# Side-chain swaps in a minibinder against HypA

The target was the hydrogenase maturation factor HypA from Pseudomonadota.

Target sequence: MHELSVCQSILSQVETIAQQHQATAVTLIQLKIGSLSGVETPLLINAWTIASADTIAAEARLEIEEMPITIYCPSCDRESSAKANRMVCSHCGEWRTQLVSGDEMLLQSIELDKPTERENV

Starting binder sequence: QNPEKKYVDFLKKIFKSQAKKKGKDVKRKARIREKDEDGNEIVFVFDLYYKKNKDGKFKFDMSYRIIIHFN

All structures and changes in binding described here were predicted by computation, and none was measured.

## The binder's second and third strands

The first candidate made two swaps in the binder, E to L at position 41 and K to Q at position 59. E41, in the second strand, had no stable contact with the target, while K59, in the third, lay against target N120. Predicted binding was improved, and both swaps were carried forward. L41 also stayed clear of the target, and Q59 rested on target R118. Removing a positive charge near that arginine may have helped, but the two swaps could not be judged separately.

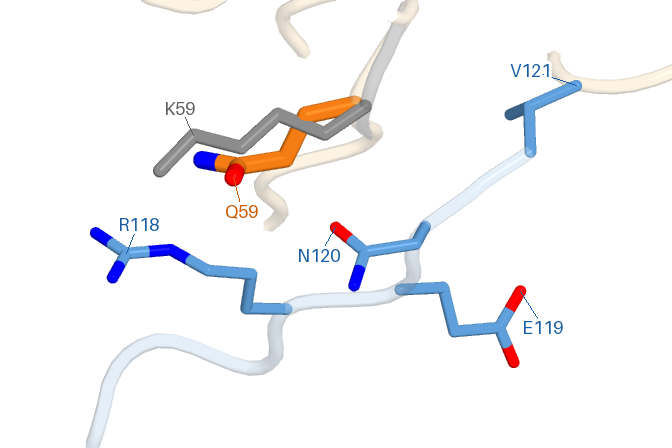
K to Q at binder position 59 beside target R118, E119, N120 and V121, with the old side chain in gray, the new one in orange and target residues in blue. Dashes in these pictures mark polar contacts in a single prediction; some don't hold up in repeat predictions, and the text doesn't count them.

Next came Y to T at position 64, where the tyrosine leaned on target K114 and shared a backbone hydrogen bond with it. This swap was predicted to boost binding and joined the best design so far. T64 kept both interactions; elsewhere, binder F44 settled against target H21 and binder K20 eased away from target V121. Threonine branches close to the backbone and favors an extended strand, so it may have steadied the pairing with the target.

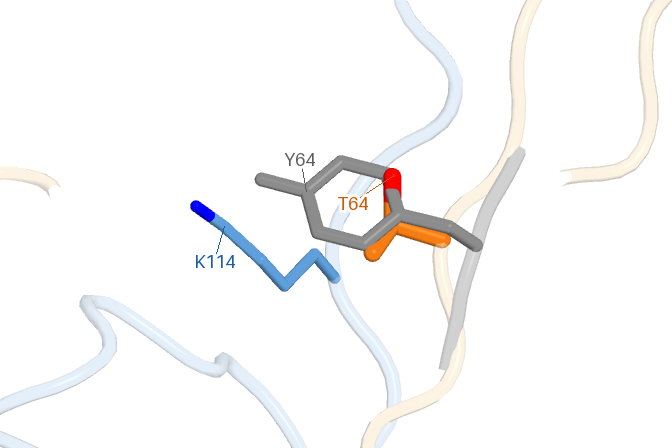
Y to T at binder position 64, next to target K114.

Another candidate combined K to E at position 27, in the first strand, with K to N at position 57, in the third. Neither lysine had a lasting contact with the target. Predicted binding was essentially unchanged, and the swaps were not kept. The new residues made no steady contacts either, which probably explains why the shift in charge mattered so little.

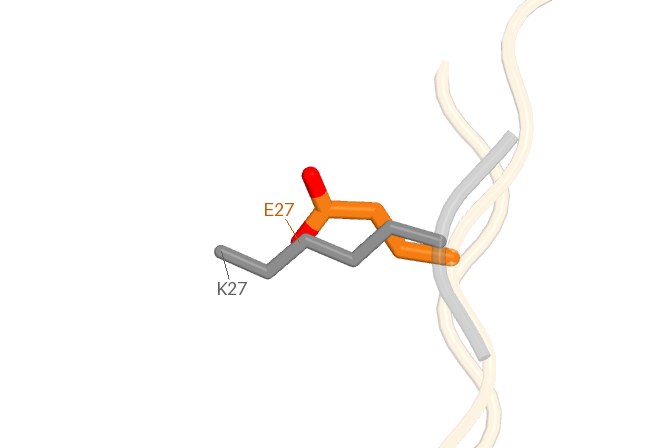
K to E at binder position 27, with no target residue near enough to be drawn.

## Along the third strand and its neighbors

Binder F70, in the loop just past the third strand, nestled among target I17, L107, Q108, S109 and I110, with a backbone hydrogen bond to Q108. A candidate swapped F to R at position 70. Predicted binding was reduced, so the phenylalanine stayed. R70 kept the backbone bond and made a further hydrogen bond with Q108, but no longer packed against the rest of the patch. A flexible, charged side chain was probably a poor substitute for a flat ring against isoleucine and leucine.

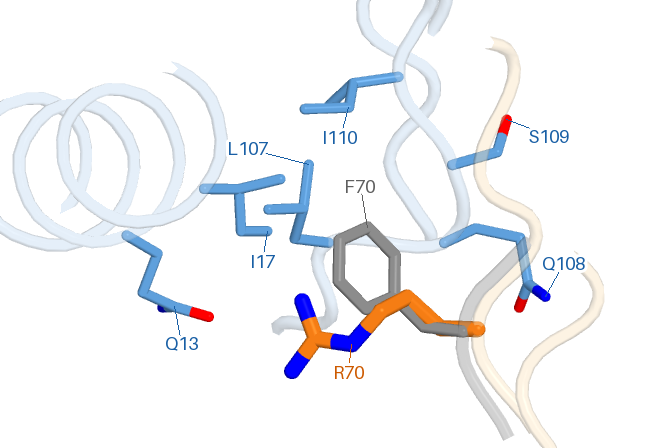
F to R at binder position 70, among target Q13, I17, L107, Q108, S109 and I110.

Four swaps were then made together: E to D at position 4, Q to M at position 59, I to D at position 66 and H to N at position 69. Binder E4, in the helix, had a salt bridge to target K114, and Q59 lay on target R118. Binder I66 sat against target H21, L112 and K114, its backbone bonded to L112, while H69 rested on target S109. The set was predicted to be harmless but no help, and was left behind.

The shorter D4 lost the salt bridge, but D66 formed its own with target K114, hydrogen-bonded to H21 and kept its hold on L112. M59 stayed on target R118, and N69 only grazed target Q108 and S109. Binder Q1 also reached target Q20 and H21, while binder F44 left H21. Gains and losses may have cancelled.

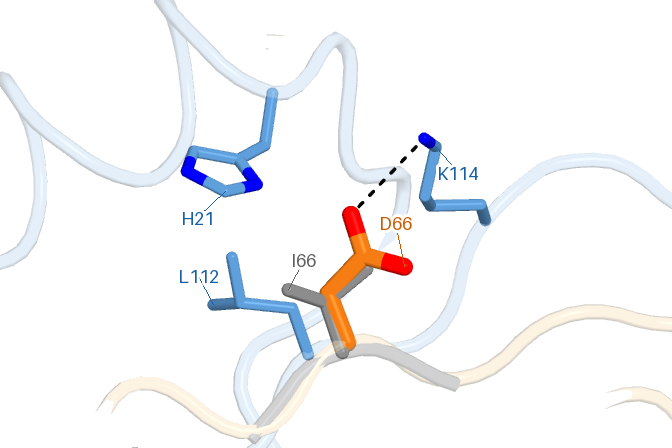
I to D at binder position 66, with target H21, L112 and K114.

The next candidate paired F to Q at position 60 with H to Y at position 69. F60 had a backbone hydrogen bond to target E119, and H69 lay against target S109. It ranked far lower than the best design so far and was dropped. The prediction could not place this binder reliably on the target, leaving no new contacts to interpret. Losing the ring at position 60 might have unsettled the binder's fold, but either swap could have been responsible.

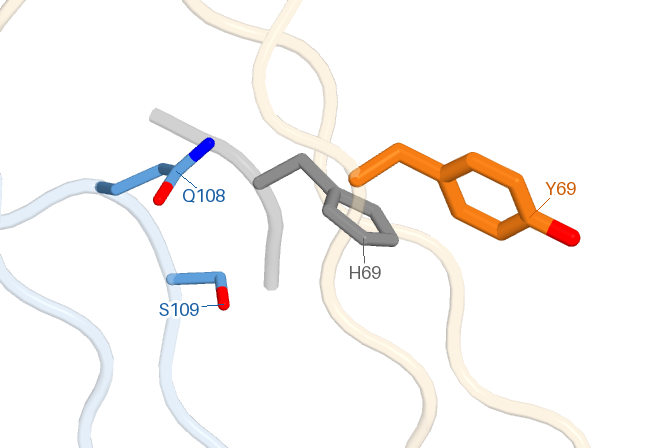
H to Y at binder position 69 near target Q108 and S109, with the variant laid onto the earlier design's pose.

A single swap followed, Q to E at position 59, where the glutamine rested on target R118. Predicted binding was about the same, and Q59 was retained. E59 only brushed target R118, E119 and N120 and formed no salt bridge. With both an arginine and a glutamate nearby, a negative charge may have had little to gain.

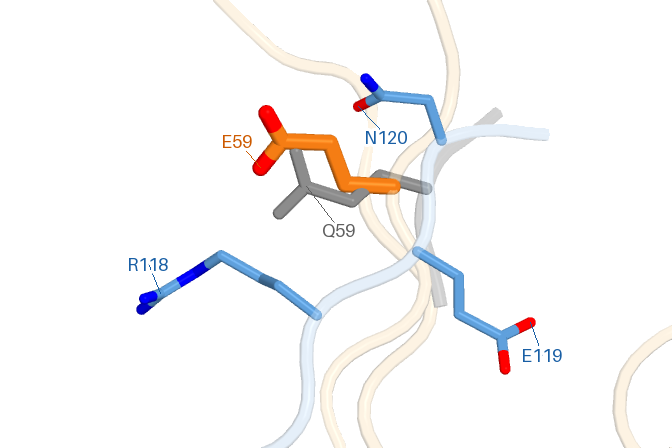
Q to E at binder position 59, near target R118, E119 and N120.

Two aromatic residues were enlarged next, by F to W at position 44 and F to Y at position 70. F44, in the second strand, touched target H21, and F70 filled the patch around target I17, L107 and I110. The pair was predicted to diminish binding and was not adopted. W44 hardly reached H21. Y70 held on to target L107 and Q108 but lost I17, S109 and I110, and the salt bridge from binder K16 to target E119 disappeared. The added hydroxyl may have kept the ring from seating in the hydrophobic patch, though the tryptophan could have shared the blame.

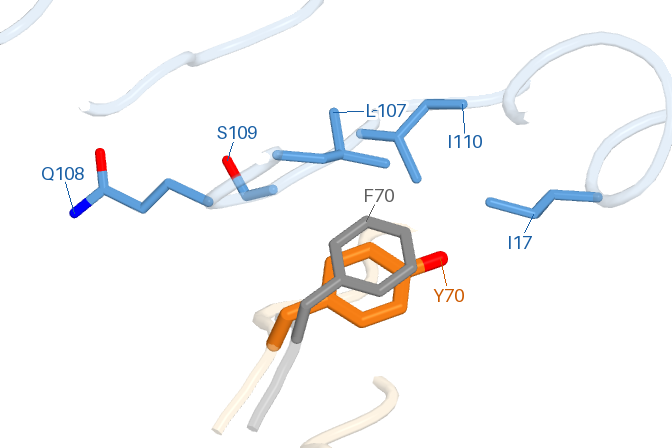
F to Y at binder position 70, with target I17, L107, Q108, S109 and I110.

One candidate changed adjacent residues, R to N at position 65 and I to N at position 66. R65 lay against target E111 in a salt bridge, and I66 covered target H21, L112 and K114. Predicted binding was reduced, and neither swap was kept. N65 hydrogen-bonded to target D113 and the backbone of L112, while N66 bonded to H21 and stayed on L112 but lost K114. Binder I68 gained contact with target H21 and L112. The new hydrogen bonds apparently did not repay the lost salt bridge and packing; unlike the earlier aspartate, N66 had no charge to offer K114.

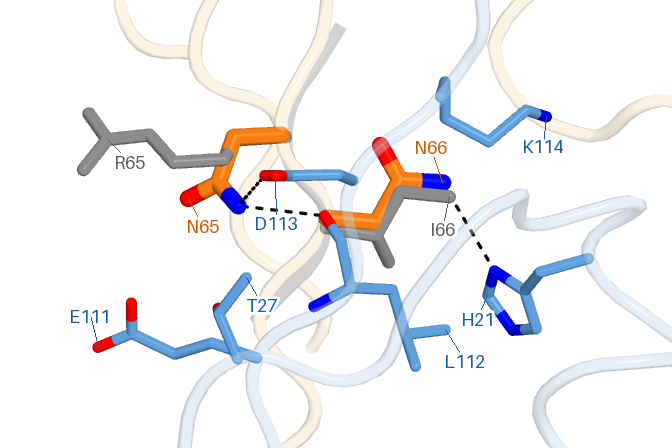
R to N at binder position 65 and I to N at position 66, with target H21, T27, E111, L112, D113 and K114.

The following swap was S to Q at position 63, where the serine made only glancing contact with target T116. It left predicted binding unchanged and was not carried forward. The longer glutamine did pack against T116, but contact with this small polar loop residue seemed to be worth little.

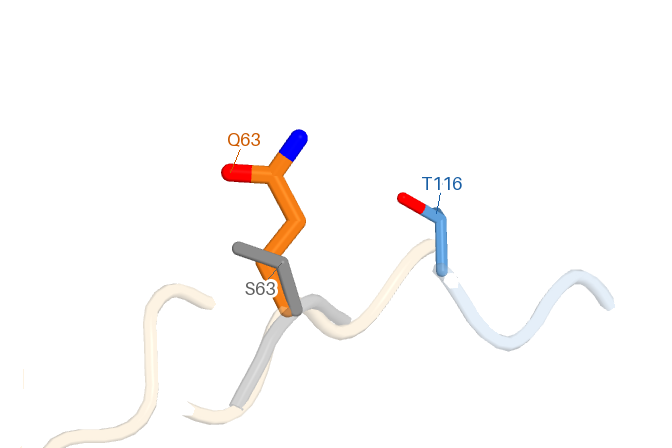
S to Q at binder position 63, beside target T116.

Q to E at position 59 was then tried together with I to L at position 66. Q59 had rested on target R118, and I66 on target H21, L112 and K114. The combination was predicted to be harmful and was set aside. E59 skimmed target E119 and N120, L66 kept all of the isoleucine's contacts, and binder F44 left target H21. Since the glutamate alone had been neutral, the leucine was the likelier cause, although the contacts did not show why. It lacked both isoleucine's strand-favoring shape and aspartate's compensating salt bridge.

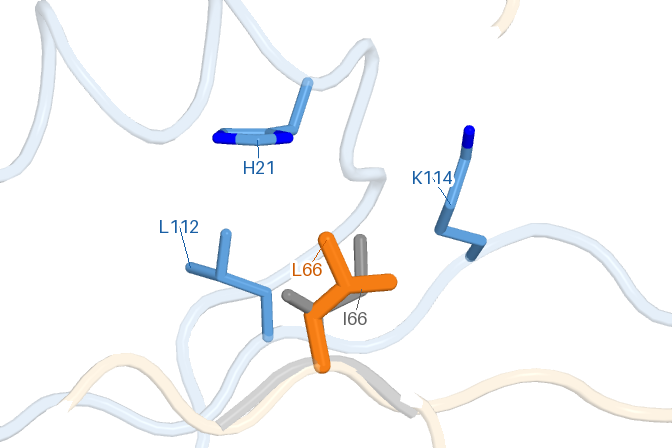
I to L at binder position 66, against target H21, L112 and K114.

A broader candidate carried K to R at position 20, Y to L at position 50, F to L at position 60 and F to G at position 70. K20, in the helix, just reached target V121, and Y50, in the second strand, packed against it. F60 was backbone-bonded to target E119, and F70 occupied the patch around target I17 and I110. Predicted binding was greatly reduced, and the candidate was discarded. R20 had no stable contact, and L50 scarcely met V121. L60 and G70 kept their backbone bonds, but glycine left the hydrophobic patch bare. That loss probably mattered, though removing three rings at once could also have loosened the binder itself.

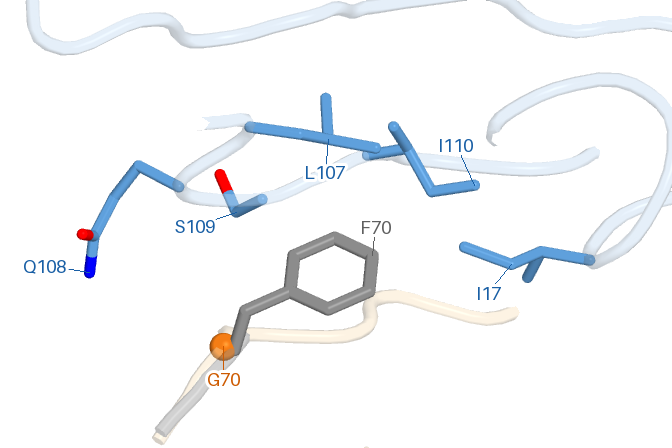
F to G at binder position 70, facing target I17, L107, Q108, S109 and I110.

Another combined Q to A at position 59, F to L at position 60, R to F at position 65 and F to L at position 70. In that order, the old residues had touched target R118, bonded to the backbone of E119, formed a salt bridge with E111 and filled the hydrophobic patch. This candidate ranked much lower and was not kept. A59 and L60 preserved the earlier contacts, but F65 lost the salt bridge and only grazed target E111, L112 and D113. L70 reached target L107, Q108 and S109 while missing I17 and I110. Those losses were plausible causes, as was the missing ring at position 60, but none was isolated.

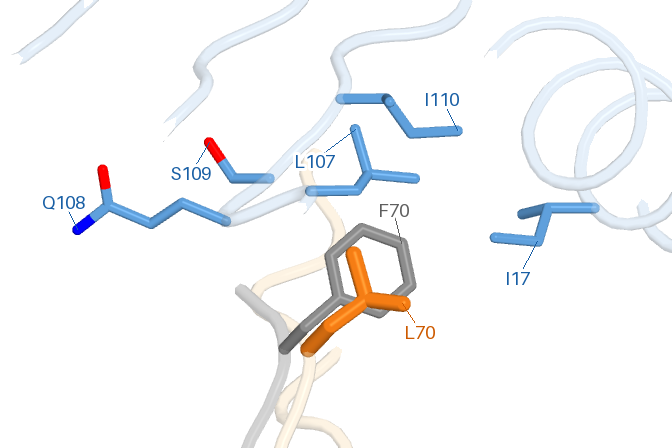
F to L at binder position 70, with target I17, L107, Q108, S109 and I110.

## The binder's helix and the target's two ends

In the loop before the binder's helix, P3 rested against target H21. A candidate swapped P to S at position 3. It ranked about level with the best design so far, which stayed as it was. S3 made no steady contact, and binder F44 also came away from H21, suggesting that these peripheral contacts contributed little.

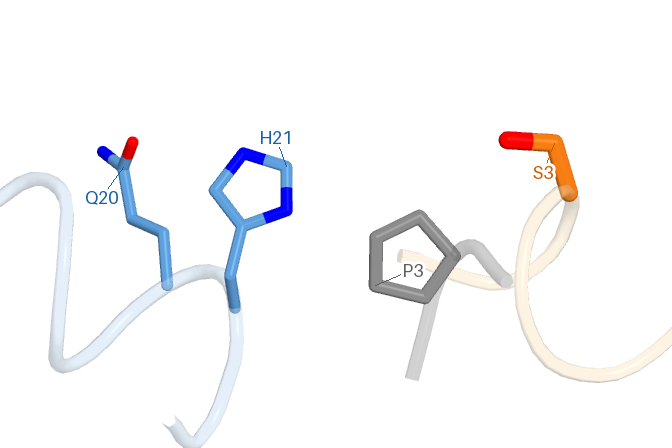
P to S at binder position 3, near target Q20 and H21.

Near the target's C-terminal end came N to R at position 53 and F to L at position 58. N53 lightly touched target N120, and F58 had a backbone hydrogen bond to target V121. The swaps were predicted to be harmless without improving binding, and were not adopted. R53 hydrogen-bonded to N120 and L58 preserved the backbone bond, while binder Y50 lost contact with V121. A small gain may have offset a small loss.

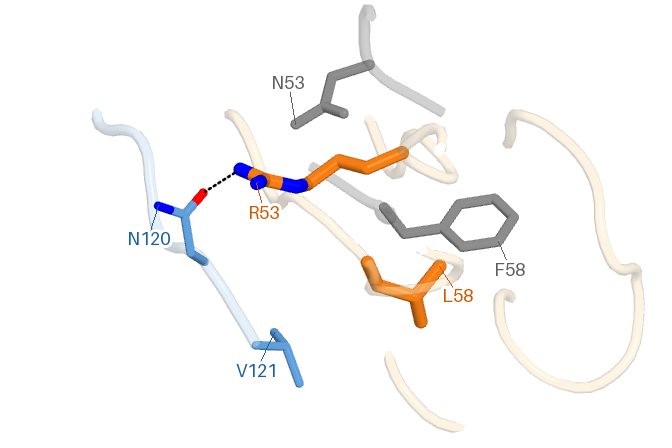
N to R at binder position 53 and F to L at position 58, beside target N120 and V121.

The next candidate brought together K to L at position 16, I to L at position 42, D to E at position 61 and S to E at position 63. K16, in the helix, had a salt bridge to target E119 and touched V121, while I42 had no stable contact. D61 lay on target T116 and R118, with a salt bridge to the latter, and S63 grazed T116. Predicted binding was improved, and all four swaps entered the best design so far.

L16 gave up the salt bridge but stayed on target V121, and L42 just reached target H21. E61 and E63 made the same contacts as their predecessors. Binder F60 now packed against target E119, while binder K12 lost a salt bridge to target E117 and binder F44 left H21. Leucine may have suited the valine better, and extra negative charge may have suited the region near R118, but no single swap could be credited.

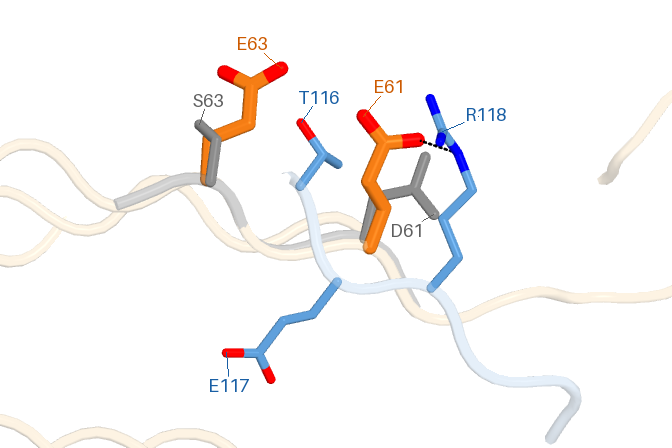
D to E at binder position 61 and S to E at position 63, alongside target T116, E117 and R118.

In that design, binder E4 hydrogen-bonded to target H21 and formed a salt bridge with target K114. A candidate swapped E to Q at position 4. Predicted binding was effectively unchanged, and the glutamate was kept. Q4 had no lasting contact, and the contacts of binder P3, F58 and H69 with target H21, V121 and S109, respectively, also lapsed. The salt bridge may have been worth little, as exposed ones often are, but the contacts did not explain why so many losses were tolerated.

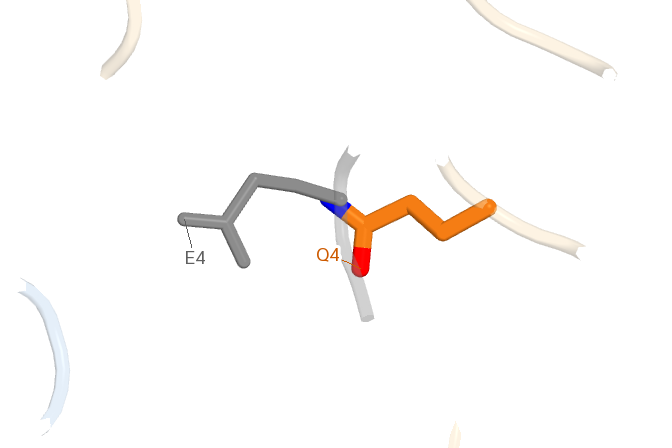
E to Q at binder position 4, with the old binder laid onto the new pose and no target residue close enough to be drawn.

## The complex as a whole

The best design overall carried L16, L41, L42, Q59, E61, E63 and T64. It ranked far higher than the starting binder, and its interface was predicted with confidence.

Final binder sequence: QNPEKKYVDFLKKIFLSQAKKKGKDVKRKARIREKDEDGNLLVFVFDLYYKKNKDGKFQFEMETRIIIHFN

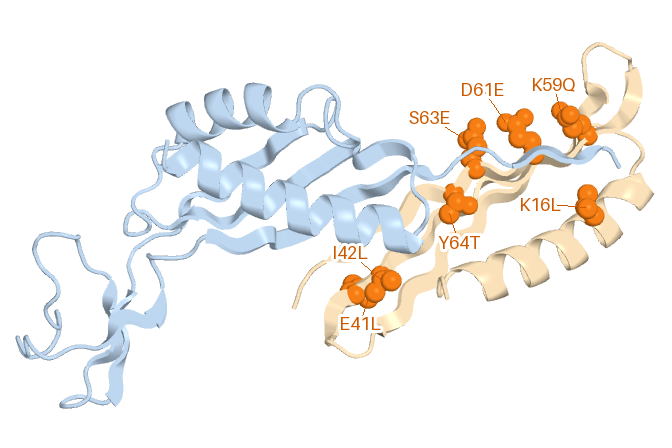
The whole final complex, with the target in pale blue, the binder in pale orange and side chains that differ from the start as orange spheres.

## What the predictions favor against HypA

The predictions favored an extended binder strand laid along the target's C-terminal stretch. Backbone hydrogen bonds joined binder positions 58, 60, 62, 64, 66, 68 and 70 to target V121, E119, E117, K114, L112, I110 and Q108, respectively. Side chains suited to a strand fitted this arrangement, most clearly threonine in place of tyrosine at position 64.

At binder position 70, they favored phenylalanine against target I17, L107 and I110. Every candidate with arginine, tyrosine, leucine or glycine there lost packing and ranked lower, though only arginine was tested alone. Isoleucine was the safest choice at position 66, against target H21, L112 and K114; aspartate was tolerated in one combination, whereas leucine and asparagine appeared only in lower-ranked candidates. F60 and the salt bridge from binder R65 to target E111 also looked worth keeping, although neither was tested in isolation.

Toward the target's tail, the favored design placed an acidic residue at binder position 61 against target R118, a neutral one at position 59, and hydrophobic side chains at positions 16 and 50 against target V121. Binder positions 3, 4, 27, 53, 57, 58 and 63 tolerated the swaps tried. Above all, the predictions argued against giving up hydrophobic packing or the salt bridge to target E111 in exchange for extra hydrogen bonds.